Mutating a minibinder against a PilZ domain-containing protein

The target is a PilZ domain-containing protein from Uliginosibacterium.

Target sequence: MLDASDKEPDCSMLTQRERERRAALRRRIDWPLLVTRTTGELLACHAVDVSEEGLRLRSAHAFAPGSLLRLRLQIPGQGECILRSRVCYQVLESDSILTGVRFEQVPPQWGDWLRMAQRC

Starting binder sequence: NPYMNKRERLKAMKDILKITPDDAEGWFILLDGKGKKIRFKNVKAMKKALRKDIKELEKELKKQ

Predicted structure:
């Protein structure tokens, strides 16, 4: 069901309870992020929120939904993390593009690193 | 820099048309004229709305 009042679109047709659980675990951030397209092109972006399952990035670049992105995310206090992800949606805002991605591969320590970074 | 001026935004809109297959899966969100988010699951419907928005932005830029 499509609804213009939906505040946070996601990658799937999740139930409202599942969306609420994901929203409760999502943290607003502003972390440097390098995105590599499958073509090898490297783009500087910013991660603007993050959860164990995905993140949203802000950029001046379009990314096709369904495409794969390799993310190099700078996590405060933990260093750089490589995340393989898939584009779920794009929001075309007035002066930027917000891209939602879902992780397909994360390091085994991802959850722990994310929780430790939230304490800073 | 993740922010775009209006001409950069126009280029990004055209890039979305170019790179998005008509059968792409996922959600597309555009803002309407009042800033409300409109979600599209049908890429063709999204592209139709986007082409209209492109023409409107082109008109706006010619007035400047």
């Amino acid at each position: 069901m499509l609804d213009a009042s939906d505040k946070e679109p996601d990658c799937s047709m999740l139930t409202q309870r599942e969306r609420e659980r994901r929203a409760a675990l999502r943290r607003r951030i502003d972390w440097p992020l390098l995105v590599t397209r499958t073509t090898g092109e490297l783009l500087a972006c910013h991660a603007v929120d993050v959860s164990e399952e995905g993140l949203r990035l802000r950029s001046a670049h379009a990314f096709a939904p369904g495409s794969l992105l390799r993310l190099r995310l700078q996590i405060p206090g933990q260093g750089e993390c490589i995340l393989r992800s898939r584009v779920c949606y794009q929001v075309l805002e007035s002066d930027s593009i917000l891209t939602g991605v879902r992780f397909e591969q994360v390091p085994p320590q991802w959850g722990d690193w994310l929780r430790m970074a939230q304490r800073c | 820099n993740p922010y775009m001026n209006k001409r950069e935004r126009l280029k990004a809109m055209k890039d979305i048309l170019k790179i998005t297959p008509d059968d792409a899966e996922g959600w597309f969100i555009l803002l309407d004229g009042k800033g409300k988010k409109i979600r599209f699951k049908n890429v063709k419907a999204m592209k139709k709305a986007l082409r209209k928005d492109i023409k409107e932005l082109e008109k706006e830029l010619k007035k400047q």

All structures and binding effects described here are computed rather than measured.

The first variant, Glu25→Tyr/Lys34→Ser/Lys37→Glu, is predicted to reduce affinity relative to the starting design, which remains the incumbent, or best design so far. None of these binder positions makes much contact before or after. Yet the binder shifts, and its first strand loses backbone hydrogen bonds to target Gln90 and Leu92. Disturbed strand pairing may explain the loss, though no single mutation can be blamed.

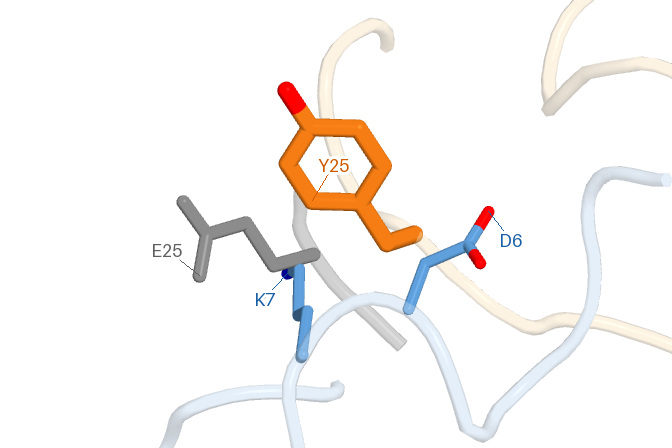
Glu25→Tyr is shown with the old side chain in gray, the new one in orange, and target Asp6 and Lys7 in blue. Dashes in these pictures mark polar contacts in a single prediction; only those that persist from model to model count as bonds in the text.

As a variant of the incumbent, Leu31→Glu is predicted to be about as effective a binder. Like leucine, the glutamate on the first strand rests against target Glu93, and it adds hydrogen bonds to the backbone of target Leu92 and Ser94. The cost of bringing two acidic groups together may cancel that gain. The incumbent stays.

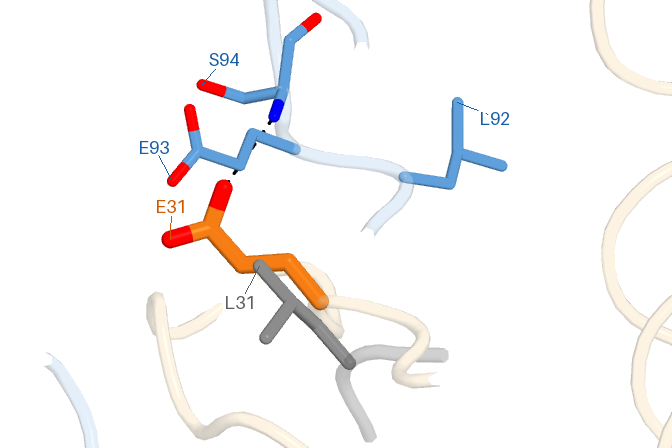
Leu31→Glu is shown with target Leu92, Glu93 and Ser94.

If we introduce Tyr3→Ile, the prediction is looser binding. In the binder's N-terminal loop, tyrosine lies against target Arg58 and Asp95. Isoleucine reaches more target residues, including Ser59, Ala60 and Ser96, but binder Pro2 loses its hold on target Arg58 and Ser59, and a strand hydrogen bond to target Cys88 disappears. The local gains seem to be outweighed elsewhere, and tyrosine is retained.

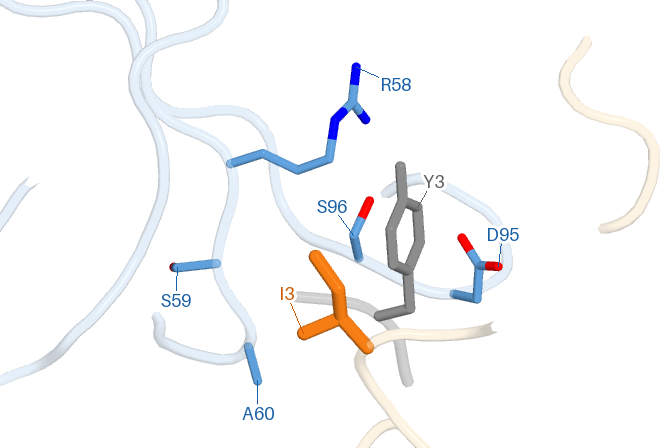
Tyr3→Ile is shown with target Arg58, Ser59, Ala60, Asp95 and Ser96.

In the modelled complex, Pro2→Asn/Ile16→Thr/Arg39→Tyr is an affinity-reducing change and is set aside. The new loop tyrosine spreads along target Ser5 through Pro9, where arginine met only Pro9, and the threonine in the first helix reaches target Leu92. However, asparagine trades proline's contacts with target His46, Arg58 and Ser59 for Asp95. Leaving that patch is a plausible cost, although the mutations are not separated here.

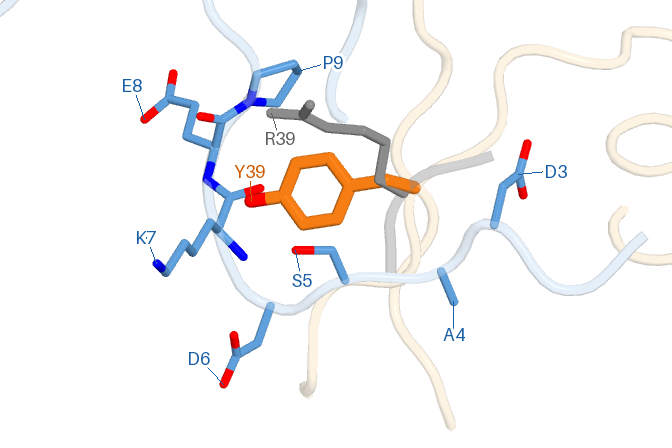
Arg39→Tyr is shown with the target stretch from Asp3 to Pro9.

The Tyr3→Arg variant is predicted to be a weaker binder than the incumbent. Arginine forms a salt bridge with target Asp95 but gives up the contact with target Arg58, whose positive charge may repel it. Since isoleucine also fares worse here, an aromatic ring may be better suited to lying against both charged residues. The binder keeps Tyr3.

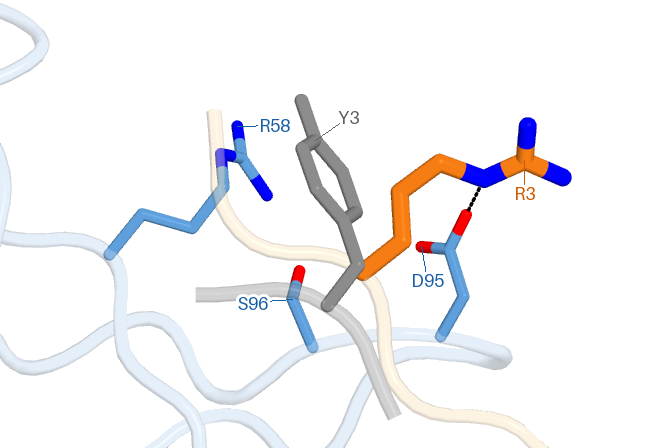
Tyr3→Arg is shown with target Arg58, Asp95 and Ser96.

With Pro2→Ser, we can expect looser binding, so proline stays. Like asparagine, serine leaves target His46, Arg58 and Ser59 for Asp95. Binder Tyr3 finds new hydrogen bonds, but the strand loses one to target Cys88. A small polar residue probably holds this patch less well than proline's rigid, nonpolar ring.

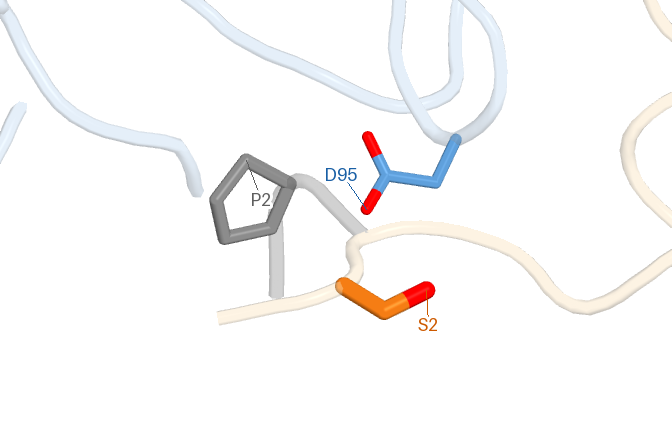
Pro2→Ser is shown with target Asp95, with the old binder superimposed on the new arrangement.

For the binder in complex with the target, Met4→Val is computed to be a strongly affinity-reducing change and is dropped. The loop methionine nestles against target Ala60, Asp95 and Ser96, with a backbone hydrogen bond to Asp95. Short, branched valine may be unable to reproduce that fit, but the variant cannot be placed reliably on the target, so there are no new contacts to interpret.

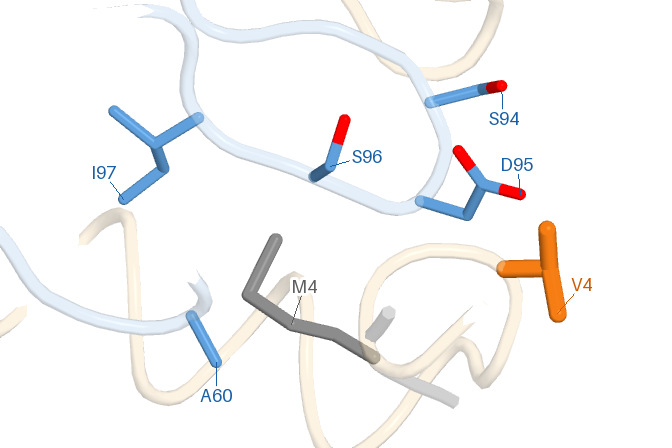
Met4→Val is overlaid on the earlier design's complex, with target Ala60 and Ser94 through Ile97.

As a variant of the incumbent, Trp27→Leu is predicted to be a stronger binder. This strand position gives up a hydrogen bond to the backbone of target Asp10, keeps its pairing with target Cys88 and Gln90, and gains nonpolar contact with target Pro9. Binder Leu31 also adds a backbone hydrogen bond to target Leu92, suggesting that the smaller side chain lets the strand settle more fully. This variant becomes the incumbent.

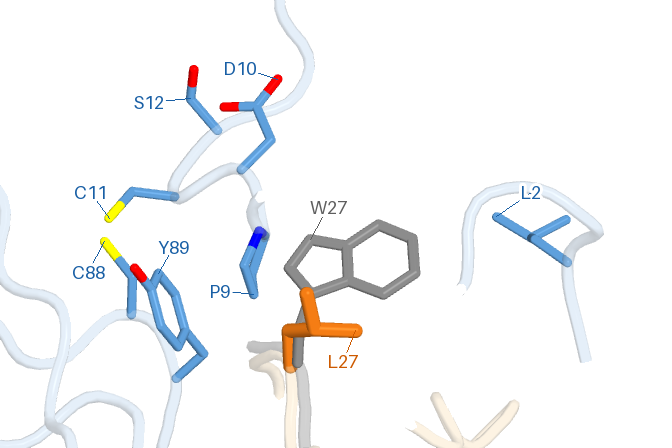
Trp27→Leu is shown with target residues including Pro9, Asp10, Cys88 and Tyr89.

If we introduce Ile19→Met, what we see is much looser predicted binding. Both side chains reach from the first helix to target Ala62, Phe63 and Ala64, so the local contacts do not explain the drop. Farther away, binder Leu27 and Ile29 both lose target Pro9, hinting that flexible methionine seats the binder differently. Isoleucine is kept.

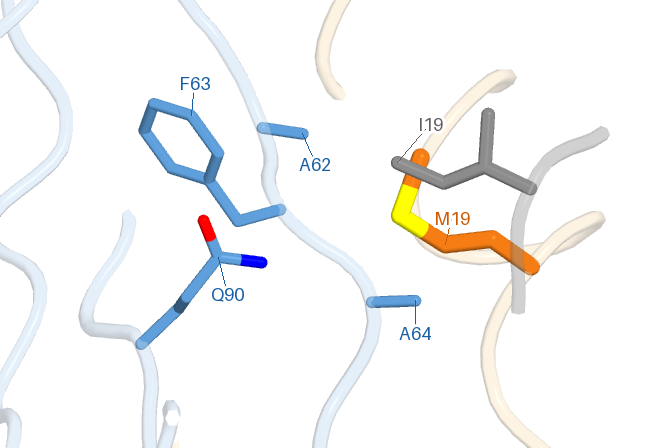
Ile19→Met is shown with target Ala62, Phe63, Ala64 and Gln90.

The Ile29→Ala variant sharply reduces modelled affinity and is discarded. Isoleucine sits against target Pro9 and Val91 while its backbone pairs with target Gln90 and Leu92. Alanine only grazes the target strand. Although backbone hydrogen bonds use no side-chain atoms, here they appear to depend on a substantial hydrophobic side chain holding the strands together.

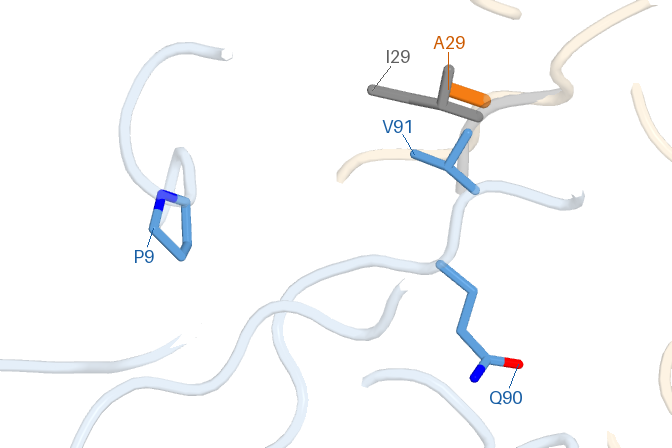
Ile29→Ala is shown with target Pro9, Gln90 and Val91.

Compared with the incumbent, Ala12→Ile/Ala24→Leu/Leu27→Trp is predicted to be a far weaker binder, and it yields no trustworthy complex. In the incumbent, helix residue Ala12 skims target Ala60, Ala62 and Ile97, and loop residue Ala24 skims target Pro65. Restoring tryptophan undoes an earlier gain, but the starting design docks with it, so crowding at one or both alanine sites probably contributes. None of these mutations is kept.

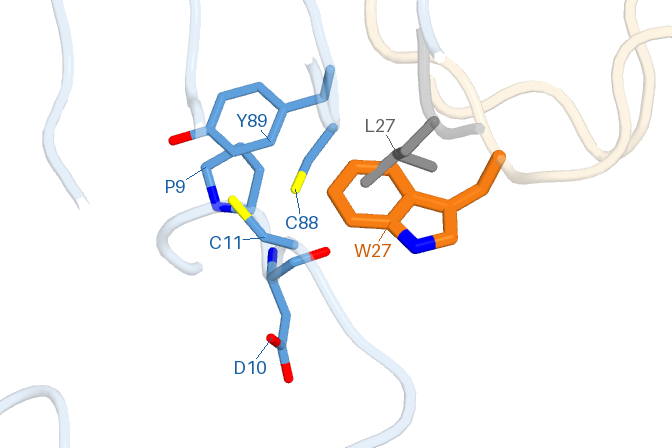
Leu27→Trp is overlaid on the earlier design's complex, with target Pro9, Asp10, Cys11, Cys88 and Tyr89.

Introducing Asn1→Thr/Met13→Arg/Gly26→Ala gives much looser computed binding. The terminal threonine remains peripheral, the helix arginine gains a hydrogen bond to the backbone of target Glu93, and the loop alanine meets target Pro65 more firmly than glycine does. Meanwhile, binder Pro2 loses target Arg58 and Ser59, and binder Arg9 loses target Leu92. These losses may dominate, though which mutation causes them is unclear. The incumbent stands.

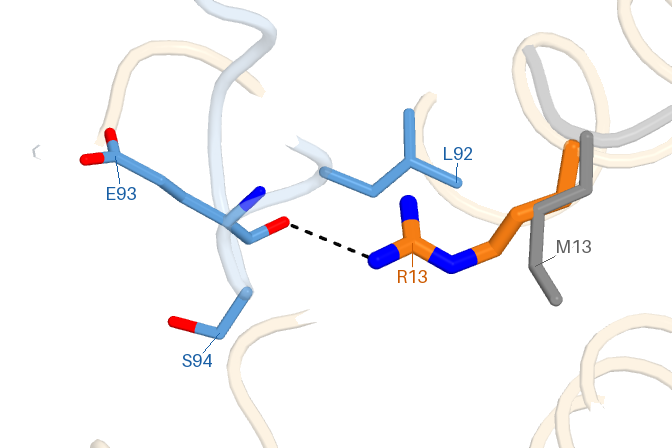
Met13→Arg is shown with target Leu92, Glu93 and Ser94.

In the modelled complex, Pro2→Val/Phe28→Ile/Leu31→Glu is an affinity-enhancing change. Valine keeps target Arg58 and Ser59 and exchanges His46 for Cys45, consistent with this patch suiting a compact nonpolar residue. Isoleucine retains target Pro65 but lets go of Gln90. Glutamate adds a hydrogen bond to the backbone of target Ser94, despite the like charge of target Glu93 nearby. Leu31→Glu alone is neutral in the starting design, but its contribution here is unknown. All three mutations pass together into the new incumbent.

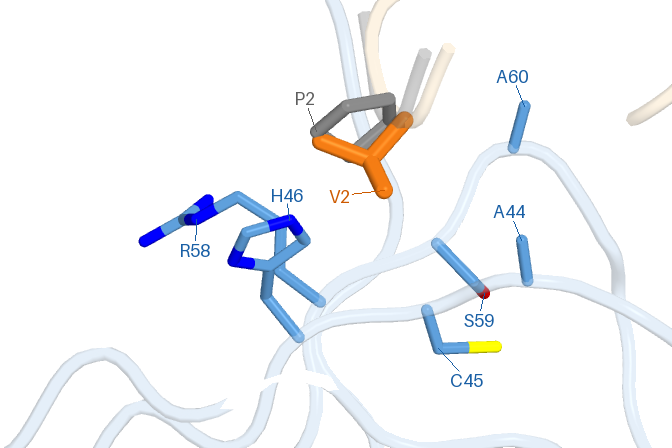
Pro2→Val is shown with target Ala44 through His46 and Arg58 through Ala60.

As a variant of this incumbent, Leu27→Ile/Ile38→Thr/Arg39→Lys is expected to be a far weaker binder and is not adopted. The binder moves, and its position 27 loses the backbone pairing with target Cys88 and Gln90. Threonine loses a faint contact with target Ala4, and lysine lacks arginine's hydrogen bond to the backbone of target Lys7. Isoleucine branches closer to the backbone than leucine and may fit poorly here, though its effect is not isolated.

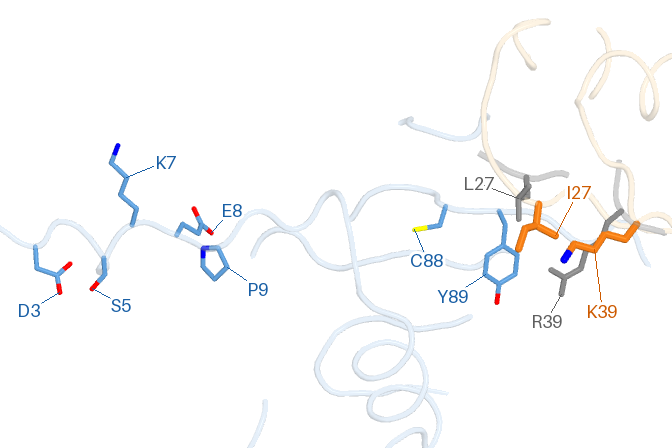
Leu27→Ile and Arg39→Lys are shown with target residues including Lys7, Pro9, Cys88 and Tyr89.

If we introduce Ile19→Met/Leu27→Ile/Val43→Ala, the prediction is much looser binding. Methionine keeps the same target partners, and binder position 43, in the second helix, has no lasting contact either way. Binder Ile27 still pairs with target Cys88 but loses Gln90 and Tyr89. Because Ile19→Met alone is very costly in the previous incumbent, this result says little about the other two mutations. The incumbent is unchanged.

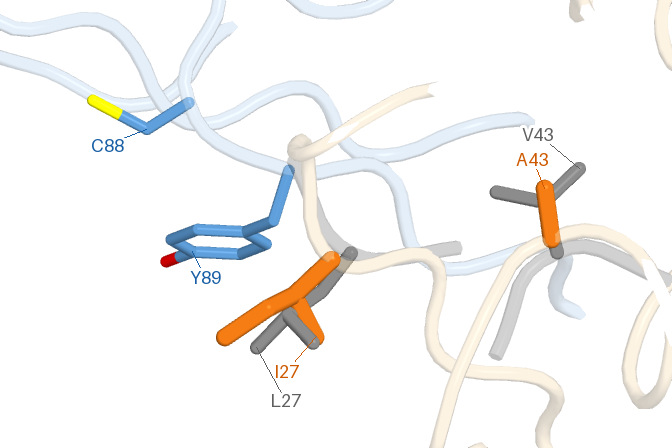
Leu27→Ile and Val43→Ala are shown with target Cys88 and Tyr89.

The Val2→Pro/Ile28→Phe/Glu31→Asp variant is computed to reduce affinity and is left behind. Proline holds target Arg58 and Ser59 without reaching Cys45, and phenylalanine meets target Gln90 and Leu92 instead of Pro65. Aspartate stays near the negative charge of target Glu93 but lacks the hydrogen bond to Ser94. The shorter acid may keep the repulsion without the compensation, although the two reversions could also account for the loss.

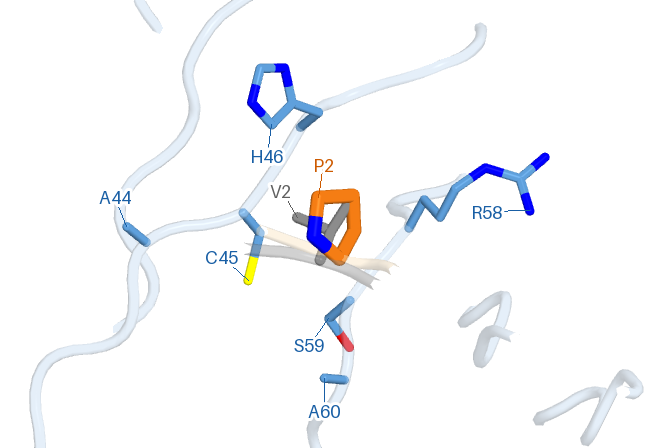
Val2→Pro is shown with target residues including Cys45, His46, Arg58 and Ser59.

The best design overall carries Pro2→Val/Trp27→Leu/Phe28→Ile/Leu31→Glu. Its interface is modelled with confidence, and it is predicted to bind far better than the starting design.

Final binder sequence: NVYMNKRERLKAMKDILKITPDDAEGLIILEDGKGKKIRFKNVKAMKKALRKDIKELEKELKKQ

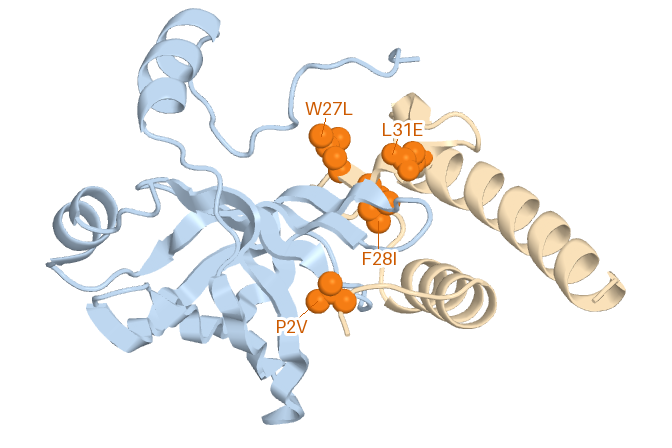
The final complex is shown with the target in pale blue, the binder in pale orange, and the mutated side chains as orange spheres.

Against this target, the predictions favor a binder strand whose positions 27, 29 and 31 pair with the backbone of target Cys88, Gln90 and Leu92. On that strand they prefer leucine to tryptophan at 27, and hydrophobic isoleucine to alanine at 29. Binder Ile28 and Glu31 are supported as gains only in combination with Val2. In the binder's N-terminal loop, they favor a compact nonpolar residue at 2, aromatic tyrosine at 3 against target Arg58 and Asp95, and long, flexible methionine at 4. The binder's first helix contributes branched Ile19 against target Ala62 through Ala64, along with Arg9, never varied here, which hydrogen-bonds to the backbone of target Glu93 and Ser94.

The predictions argue against small polar residues at binder position 2, valine at 4 and methionine at 19. Less certainly, they disfavor isoleucine at 27 and added bulk at 12 and 24. Above all, they favor keeping the strand pairing and the N-terminal loop seated over gaining new contacts at their expense.